Target sequence: MKHRLDELFDTIREKKSANPKISYTAKLLKSGTGTIAQKVGEEAVETIIEAVSGRQKQLVNESVDLLYHLMVLWVDSDIKLQNIWDEIDRRASKSGIEEKANRGEKKL

Starting nanobody sequence: QVQLQESGGGLVQPGGSLRLSCAASGSGLKKYTFGWYRQPPGKQREWVATIDSDGDTYYADSVKGRFAISRDNAKNTVYLQMNDLKPEDTAVYYCNAESMLGNSWGQGTQVTVSS

Modelled complex:
């Protein structure tokens, strides 16, 4: 079963060859890194605004928009979703080792 | 979920004009890309026009110069002004709202251009 975020990333990647007159994602991917990065910044600010305003539904909506634009930036930069998961896994494994060390246990 | 309702279709003579409306409910227009598509009798649905969240507009070659798409974010409505209509413009016209994960479609409105 494919995670919804994997589906989103794959959809964005498929849009690299799509018609920018029809697909907004295709338009973004052809617009250049600076434009895409600006969109990420804009969505981050909107997410912050909804969070401090206590508007939970709007915060969810802006969070999805932020994730989307960040994934567009990854595709634009030739970053694979697996690169992101690998870094998360590296930090989780390090945290697990650190937790065992804090309990005085050092075996693998 | 965005719901779309088209209106404004009808029977018109060649050279005439119609204005289609697409009322969107549930979500505001600001974040969505809207489009008009049409399905001529016995043919596949084809793209007609797009207006994106930046306000940029695009048209299929067959309608460029004759059709104009616009949006009114305050009313959550998208319009297609169709001028100089031709028999080949006869079709069911569908409004589309594209989000990052998929598309929402209206039920369609019939436009018939008959001499």

The target is phosphoribosyl-ATP pyrophosphatase from a Rhodospirillaceae bacterium, possibly a single domain of it. The site comprises its P20–S23 loop and helical residues L8, T11, I12, K15, Y24, T25, K27, E43, E46, E62, D65, Y68 and H69. Numbering is sequential along each chain, with no antibody scheme. Every structure and binding outcome here is computed, and none is measured.

At the start, binder K31 in CDR1 pairs with target acids. Framework W47 and CDR2 residues T50 and Y58 meet the target loop, while binder D52, D54 and D56 surround target K27. In CDR3, E98 holds target K15 and Y24, and M100 and L101 lie against target L8. Each variant places replacements in the best binder so far.

## Variant 1

What is the binding verdict on S53D/D56S in CDR2? Unfavorable: predicted binding is far weaker. Binder S53 only grazes target Y24, whereas D56 forms a salt bridge with target K27. The variant cannot be placed reliably on the target, so its contacts are unknown. Removing the bridge and adding an acid beside D52 and D54 are both plausible costs. Neither replacement is kept.

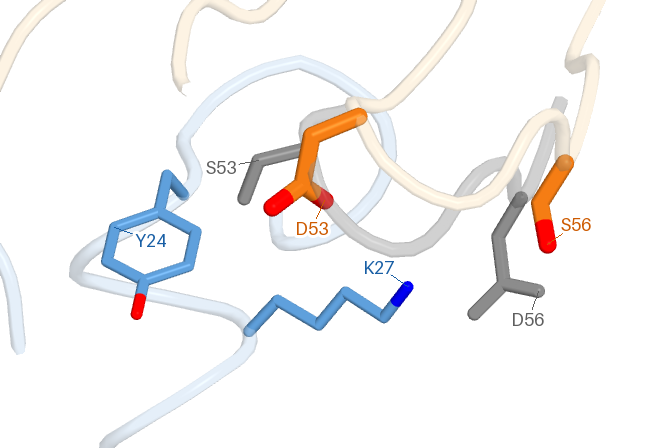
S53D/D56S near target Y24 and K27, with old side chains gray, new ones orange and target residues blue. These views use one predicted model apiece and draw its polar contacts as dashes; the text goes by what most predictions agree on, which may be fewer bonds.

## Variant 2

Is there a binding penalty from T33V/E98Y? Yes, a large one is predicted. Binder T33 in CDR1 brushes target I22 and Y24. E98 makes a salt bridge with target K15 and a hydrogen bond to the Y24 backbone. Tyrosine is bulkier and uncharged, which may matter, but no dependable complex emerges to show it. The starting design stays.

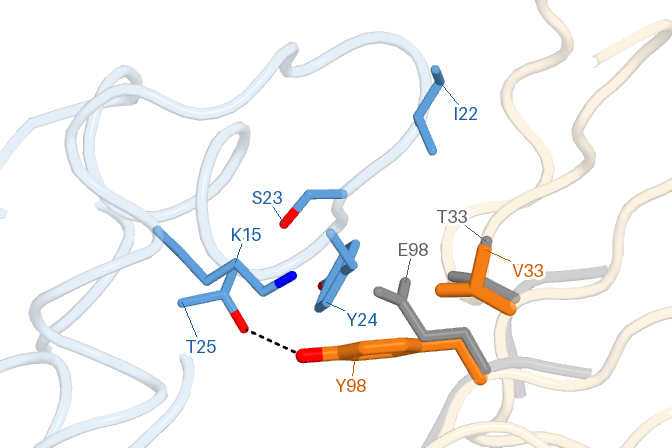
T33V/E98Y beside target K15 and I22–T25.

## Variant 3

Should D52G/Y58D leave binding intact, or change it? The prediction is a change, much for the worse. Binder D52 lies against target Y24 and pairs with K27, while glycine keeps no stable contact. D58 still touches target K21, as tyrosine did, but binder D54 loses target Y24 and K39. This suggests a wider loosening of CDR2, and the pair is dropped.

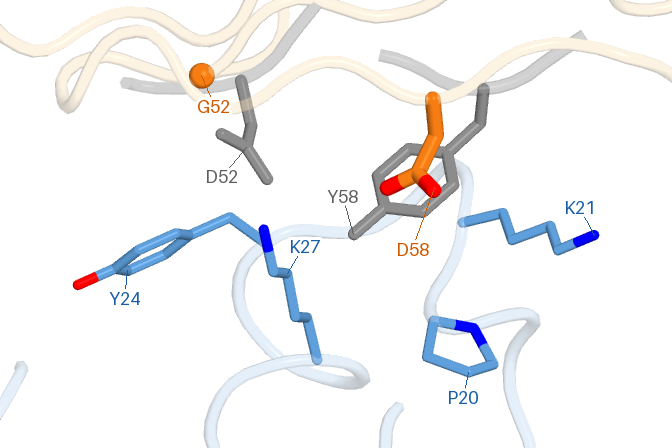
D52G/Y58D with target P20, K21, Y24 and K27.

## Variant 4

What is the verdict on D52F? Favorable: modelled binding is stronger. Binder position 52 gives up its salt bridge with target K27, but the ring spreads over target K21, I22, S23, Y24 and K27. Binder T50 also gains contact with target I22, although D54 loses Y24 and K39. Lysines have long hydrocarbon stems, and covering these and the loop appears to be worth more than the charge pair. D52F is carried forward.

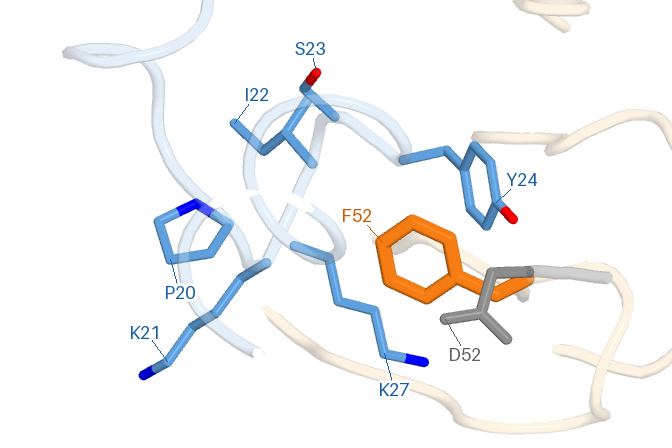
D52F against target P20–Y24 and K27.

## Variant 5

Does E98D in CDR3 carry a penalty? None is predicted, and no bonus either. Binder E98 pairs with target K15 and hydrogen bonds to S23 and the Y24 backbone. The shorter aspartate merely skims Y24, while binder M100 gains contact with that residue. The glutamate's bonds therefore seem dispensable here, at least when a small acid takes its place. The best design so far retains E98.

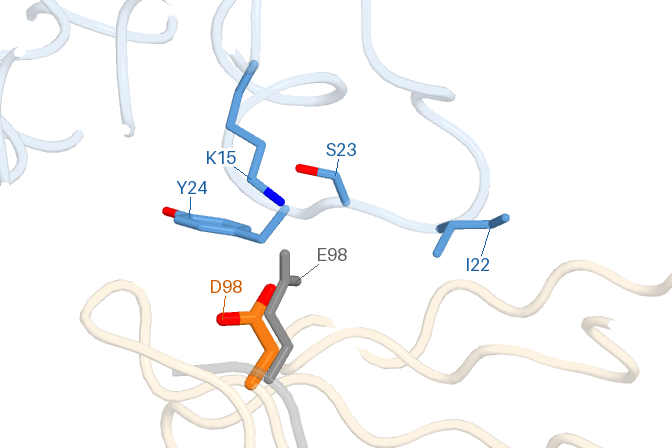
E98D near target K15, I22, S23 and Y24.

## Variant 6

Will T50M/F52T in CDR2 preserve binding, or alter it? Computed binding becomes far worse. Binder T50 hydrogen bonds to the backbone of target K21, and F52 covers the stretch from K21 to Y24, plus K27. Methionine lacks the hydroxyl and threonine lacks the broad ring, so either could be costly. The variant's placement is too uncertain to read new contacts, and it is discarded.

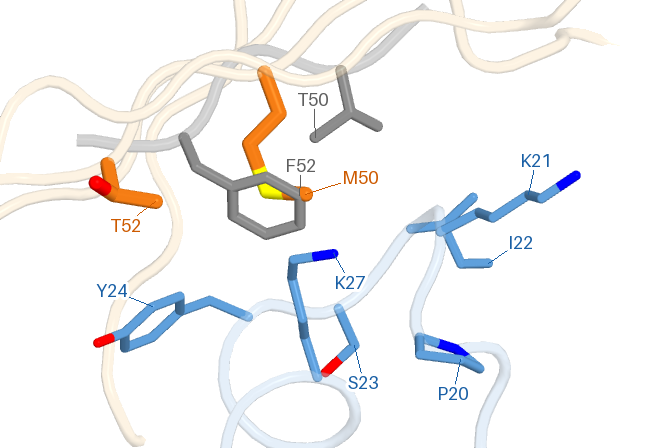
T50M/F52T alongside target P20–Y24 and K27.

## Variant 7

How does T33G/M100Y fare? Predicted binding shows no real change. Binder Y100 preserves methionine's contacts with target L8, V64 and Y68 and adds a hydrogen bond to D65. However, G33 abandons threonine's light touch on target I22 and Y24. Binder T50 also loses target I22, E98 its bridge to K15, and L101 its contact with L8. Gains and losses may cancel, and the pair is not adopted.

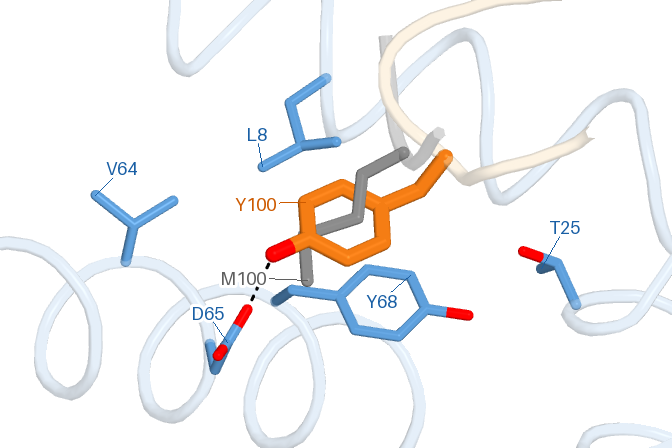
M100Y among target L8, T25, V64, D65 and Y68.

## Variant 8

Does T33L/S99F cost any binding? No, the model gives it a bonus. Binder L33 settles against target S23 and Y24, where threonine made only glancing contact with I22 and Y24. In CDR3, S99 has no lasting partner, but F99 reaches target Y24 and D65. Binder Y58 gains target K27, while F52 cedes I22 and Y24, and T50 cedes I22. The larger nonpolar side chains probably fill unused space around target Y24, though their shares cannot be separated. Both are carried forward.

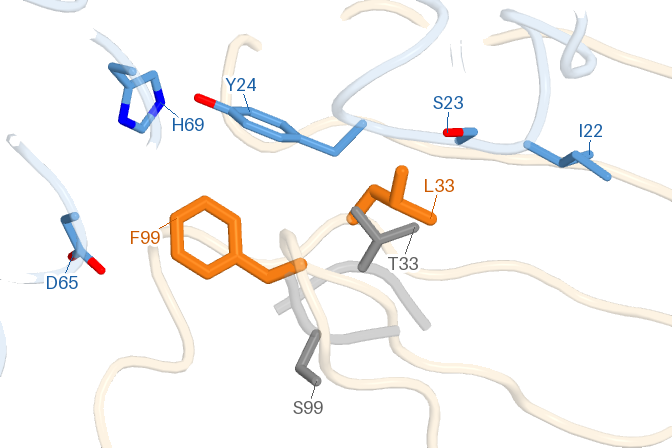
T33L/S99F with target I22, S23, Y24, D65 and H69.

## Variant 9

Should Y58F/M100A leave binding as it is, or shift it? It is expected to shift for the better. Binder F58 touches target K21 and K27 just as tyrosine does, so the hydroxyl seems unnecessary. M100 contacts target Y24, D65 and Y68, whereas alanine keeps only Y68. Binder L101 moves from target L8 to K15. A smaller residue may let CDR3 sit differently, but the contacts do not establish which replacement helps. Both join the best design so far.

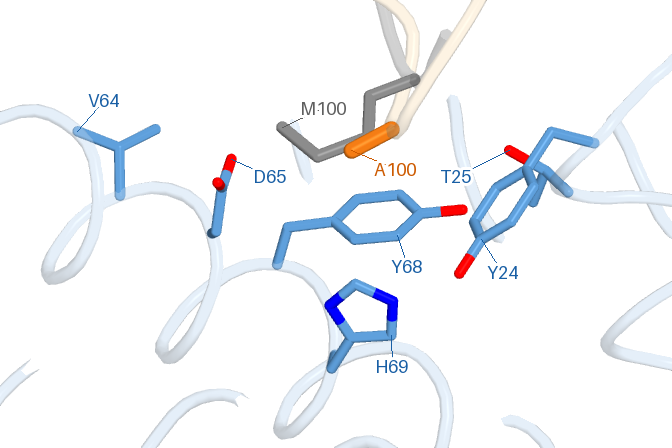
M100A near target Y24, T25, V64, D65, Y68 and H69.

## Variant 10

What is the verdict on F52E/F58E? Strongly unfavorable, by prediction. Binder E52 makes a salt bridge with target K27 but gives up the ring's contacts with K21 and S23. E58 keeps target K21 and loses K27, and binder D54 loses its own bridge to K27. Acids might seem natural partners for these lysines, yet they offer less nonpolar surface and probably crowd an already acidic CDR2. Both phenylalanines stay.

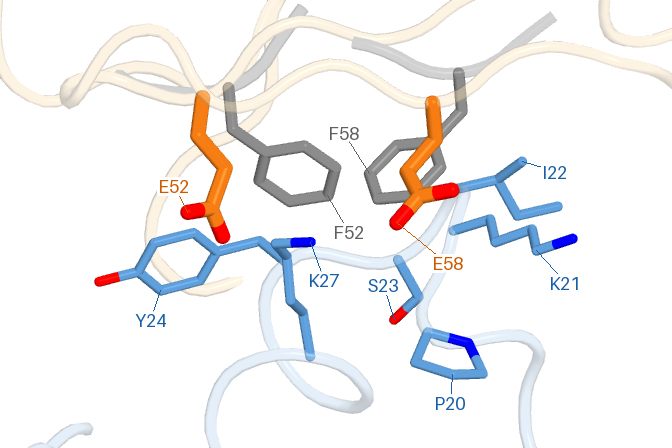
F52E/F58E facing target P20–Y24 and K27.

## Variant 11

Is there a penalty for L101F in CDR3? Yes, modelled binding weakens. Binder L101 rests against target T11, K15 and Y68, while phenylalanine meets L8, V64 and Y68. Binder L33 also loses target S23, and T50 its close fit against K21. The ring finds nonpolar partners, but apparently at the expense of the fit along the target loop. Leucine is retained.

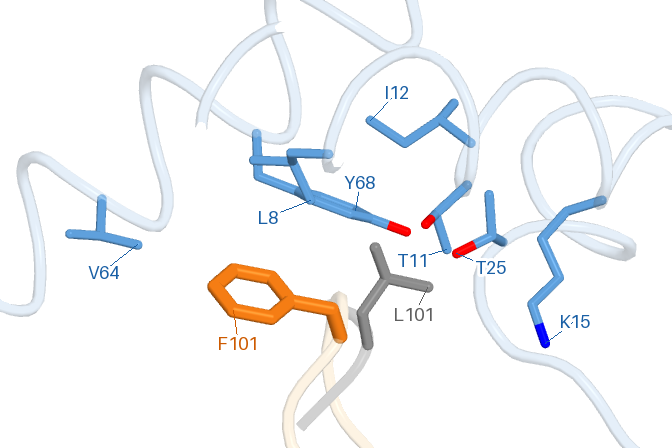
L101F among target L8, T11, I12, K15, V64 and Y68.

## Variant 12

Does E98Y alone leave binding intact, or change it? It changes predicted binding greatly, for the worse. Binder Y98 still touches target Y24 but lacks glutamate's hydrogen bond to its backbone. L101 slips from target K15 to L8, and T50 fits less closely against K21. Since E98D was tolerated in an earlier design without that bond, bulk or lost charge is the likelier cause. E98 stays.

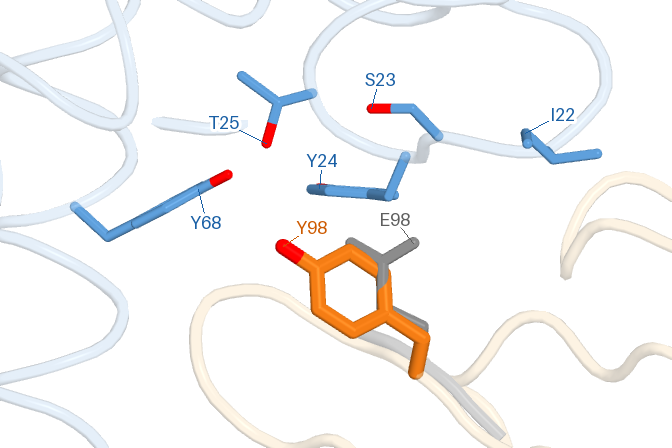
E98Y beside target I22–T25 and Y68.

## Variant 13

What is the binding verdict on T50N/D56F? Unfavorable: computed binding is weaker. Binder N50 hydrogen bonds to the backbone of target K21 and I22, but lacks threonine's snug contact with K21. F56 hardly reaches target K27, with which aspartate forms a salt bridge. Binder F58 also loses K27, and L33 loses S23. The added hydrogen bonding seems insufficient to repay these losses, and neither replacement is kept.

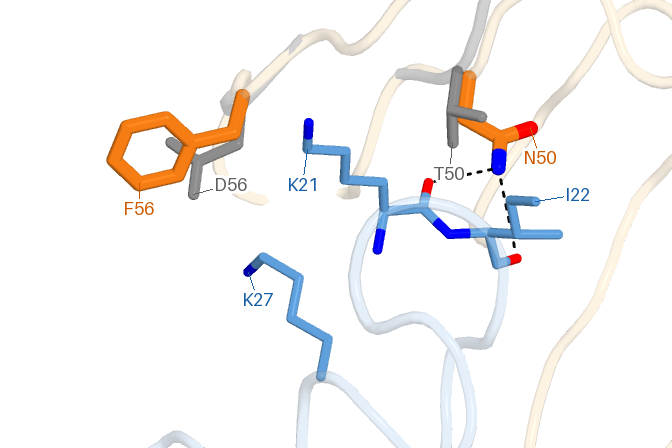
T50N/D56F near target K21, I22 and K27.

## Variant 14

Any penalty from F58D/F99L? Yes, a heavy one in the model. Binder F99 lies against target Y24, D65 and H69, whereas leucine finds no consistent partner. D58 retains target K21 but loses the ring's contact with K27. Binder F52, D56 and E98 also sit less closely against target S23, K27 and Y24, respectively. Either ring may help seat its neighbors, and both are retained.

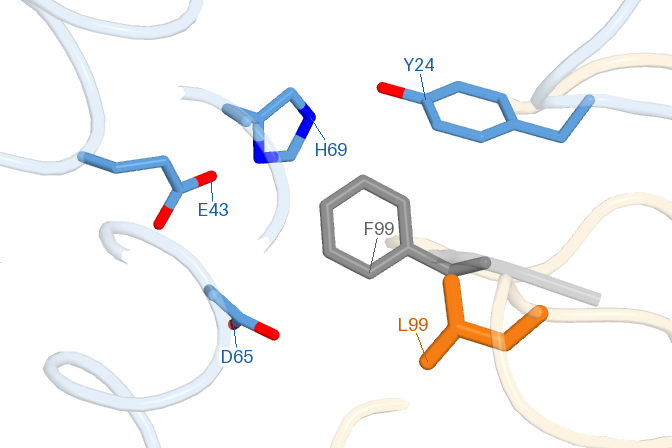
F99L with target Y24, E43, D65 and H69.

## Variant 15

Should E98I preserve binding, or change it? A change for the worse is predicted. Binder I98 only brushes target I22 and Y24, and cannot make glutamate's hydrogen bond to the Y24 backbone. L33 loses target S23, T50 loosens against K21, and L101 trades T11 for L8. Taken with the aspartate and tyrosine results, this suggests that an acid suits the position better than a bulky uncharged side chain. The replacement is dropped.

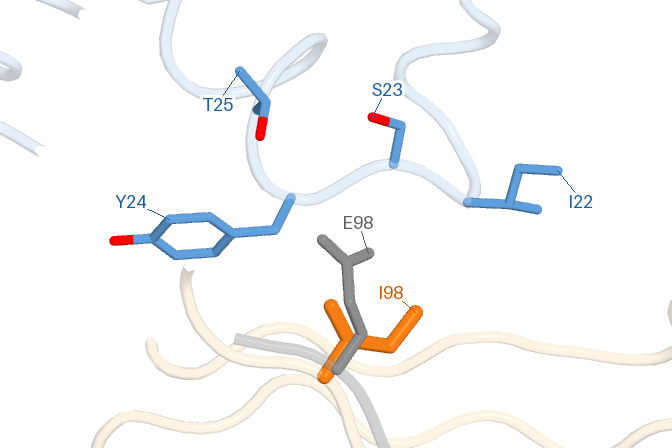
E98I next to target I22–T25.

## Variant 16

How does K31R/E98Y come out? Predicted binding is far weaker. Binder K31 forms salt bridges with target E43, E46, E62 and D65, and arginine keeps all but E46. Y98 again lacks the hydrogen bond to the target Y24 backbone, and L101 again moves from K15 to L8. E98Y alone produces a large predicted loss, so this variant says little about arginine. Neither replacement is adopted.

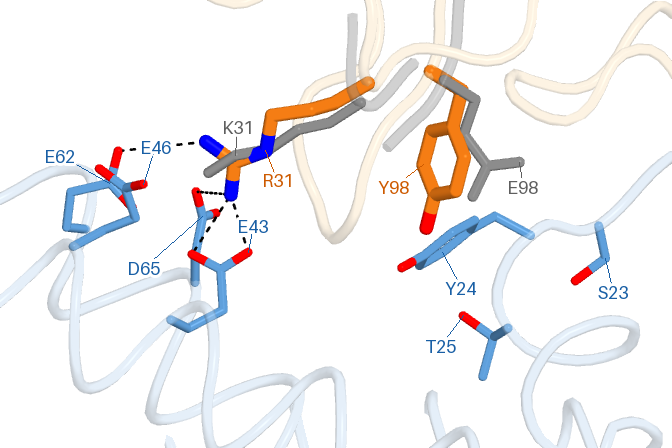
K31R/E98Y with target S23–T25, E43, E46, E62 and D65.

## Variant 17

Does T50S/F99M bring a penalty? Yes, binding is expected to weaken. Binder S50 preserves the hydrogen bond to the target K21 backbone but, lacking threonine's methyl group, loses the close contact. M99 skims target D65 and H69 and misses Y24, all of which phenylalanine contacts. Binder L101 also exchanges target T11 and K15 for L8. A flexible chain may be a poor substitute for the flat ring, although serine could share the blame. T50 and F99 stay.

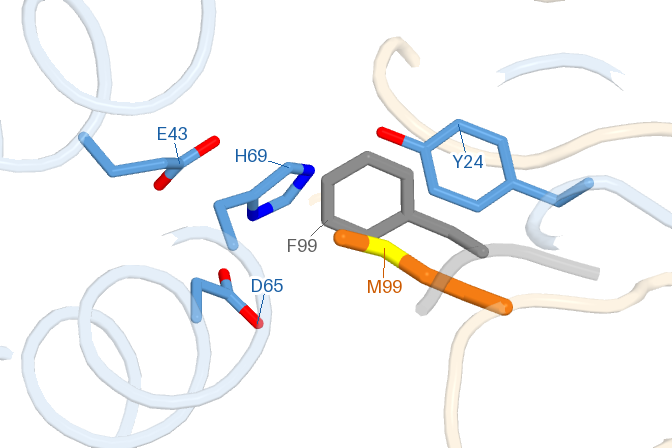
F99M near target Y24, E43, D65 and H69.

## Variant 18

Will L33F in CDR1 leave binding intact, or alter it? Modelled binding changes for the worse. Binder F33 keeps leucine's contacts with target S23 and Y24 and extends to K27. However, binder F52 loses target S23, D54 loses its bridge to K27, and T50 loosens against K21. The ring probably intrudes on space that CDR2 already uses, so leucine remains.

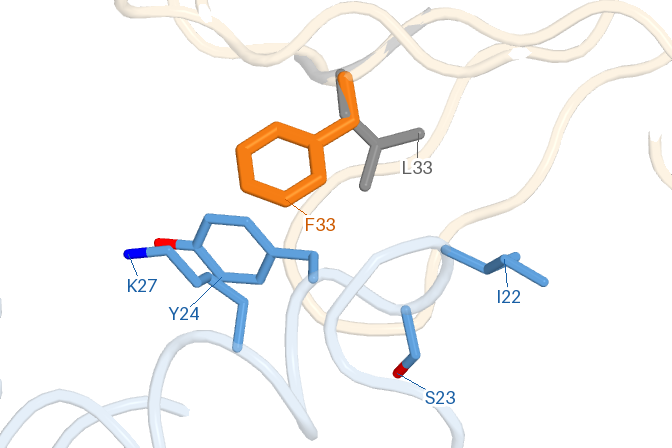
L33F against target I22, S23, Y24 and K27.

## Variant 19

What is the verdict on K31R/F58E? Unfavorable: predicted binding is weaker. Binder R31 pairs with target E43, E62 and D65 but misses lysine's bridge to E46. E58 touches target K21 without the ring's reach to K27. Binder L33 and F52 both lose target S23, and T50 loosens against K21. The result fits the other variants with an acid at 58, though arginine's share is unresolved. Neither replacement is kept.

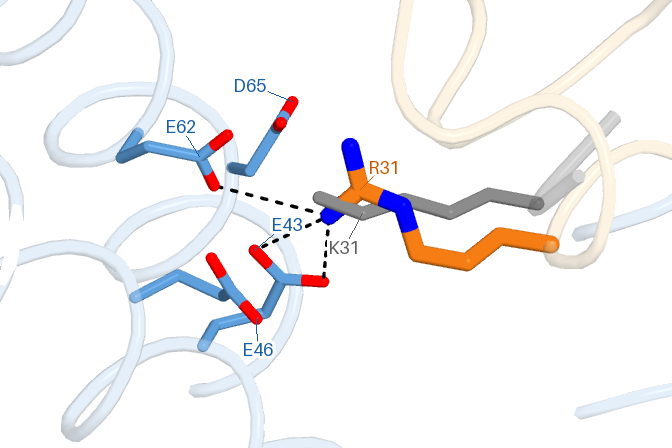
K31R among target E43, E46, E62 and D65.

## The resulting design

The overall best is variant 9, which carries T33L/D52F/Y58F/S99F/M100A. Its predicted binding is far stronger than that of the starting design, and its interface is modelled with confidence.

Final nanobody sequence: QVQLQESGGGLVQPGGSLRLSCAASGSGLKKYLFGWYRQPPGKQREWVATIFSDGDTFYADSVKGRFAISRDNAKNTVYLQMNDLKPEDTAVYYCNAEFALGNSWGQGTQVTVSS

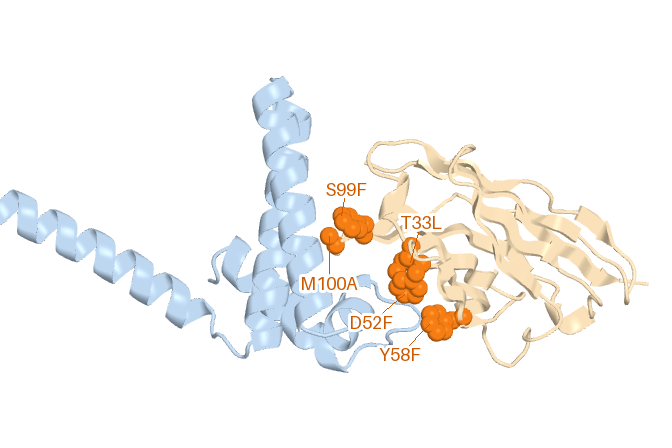
The whole final complex, with the target pale blue, the binder pale orange and side chains that differ from the start as orange spheres.

## What this target wants

The predictions favor nonpolar cover over target K21–Y24 and K27. Phenylalanine at binder position 52 has the clearest support, because it improves predicted binding by itself. Around it, the favored design has W47, an aromatic ring at 58, and threonine at 50, which both touches target K21 and hydrogen bonds to its backbone. Medium-sized leucine suits position 33.

In CDR3, the predictions favor an acid at 98, phenylalanine at 99 against target Y24, D65 and H69, and leucine at 101 against T11, K15 and Y68. Alanine suffices at 100. The favored design also keeps charge pairs, with binder K31 in the target's E43, E46, E62 and D65 cluster, and binder D54 and D56 at target K27. Evidence for positions 31, 50, 56, 58, 99 and 100 comes only from paired replacements and is less certain, while W47 and D54 are never varied.

The predictions argue against trading the rings at 52 and 58 for acids, placing tyrosine or isoleucine at 98, and enlarging 33 or 101 to phenylalanine. They favor added bulk where it fills open space and leaves the neighboring contacts largely in place.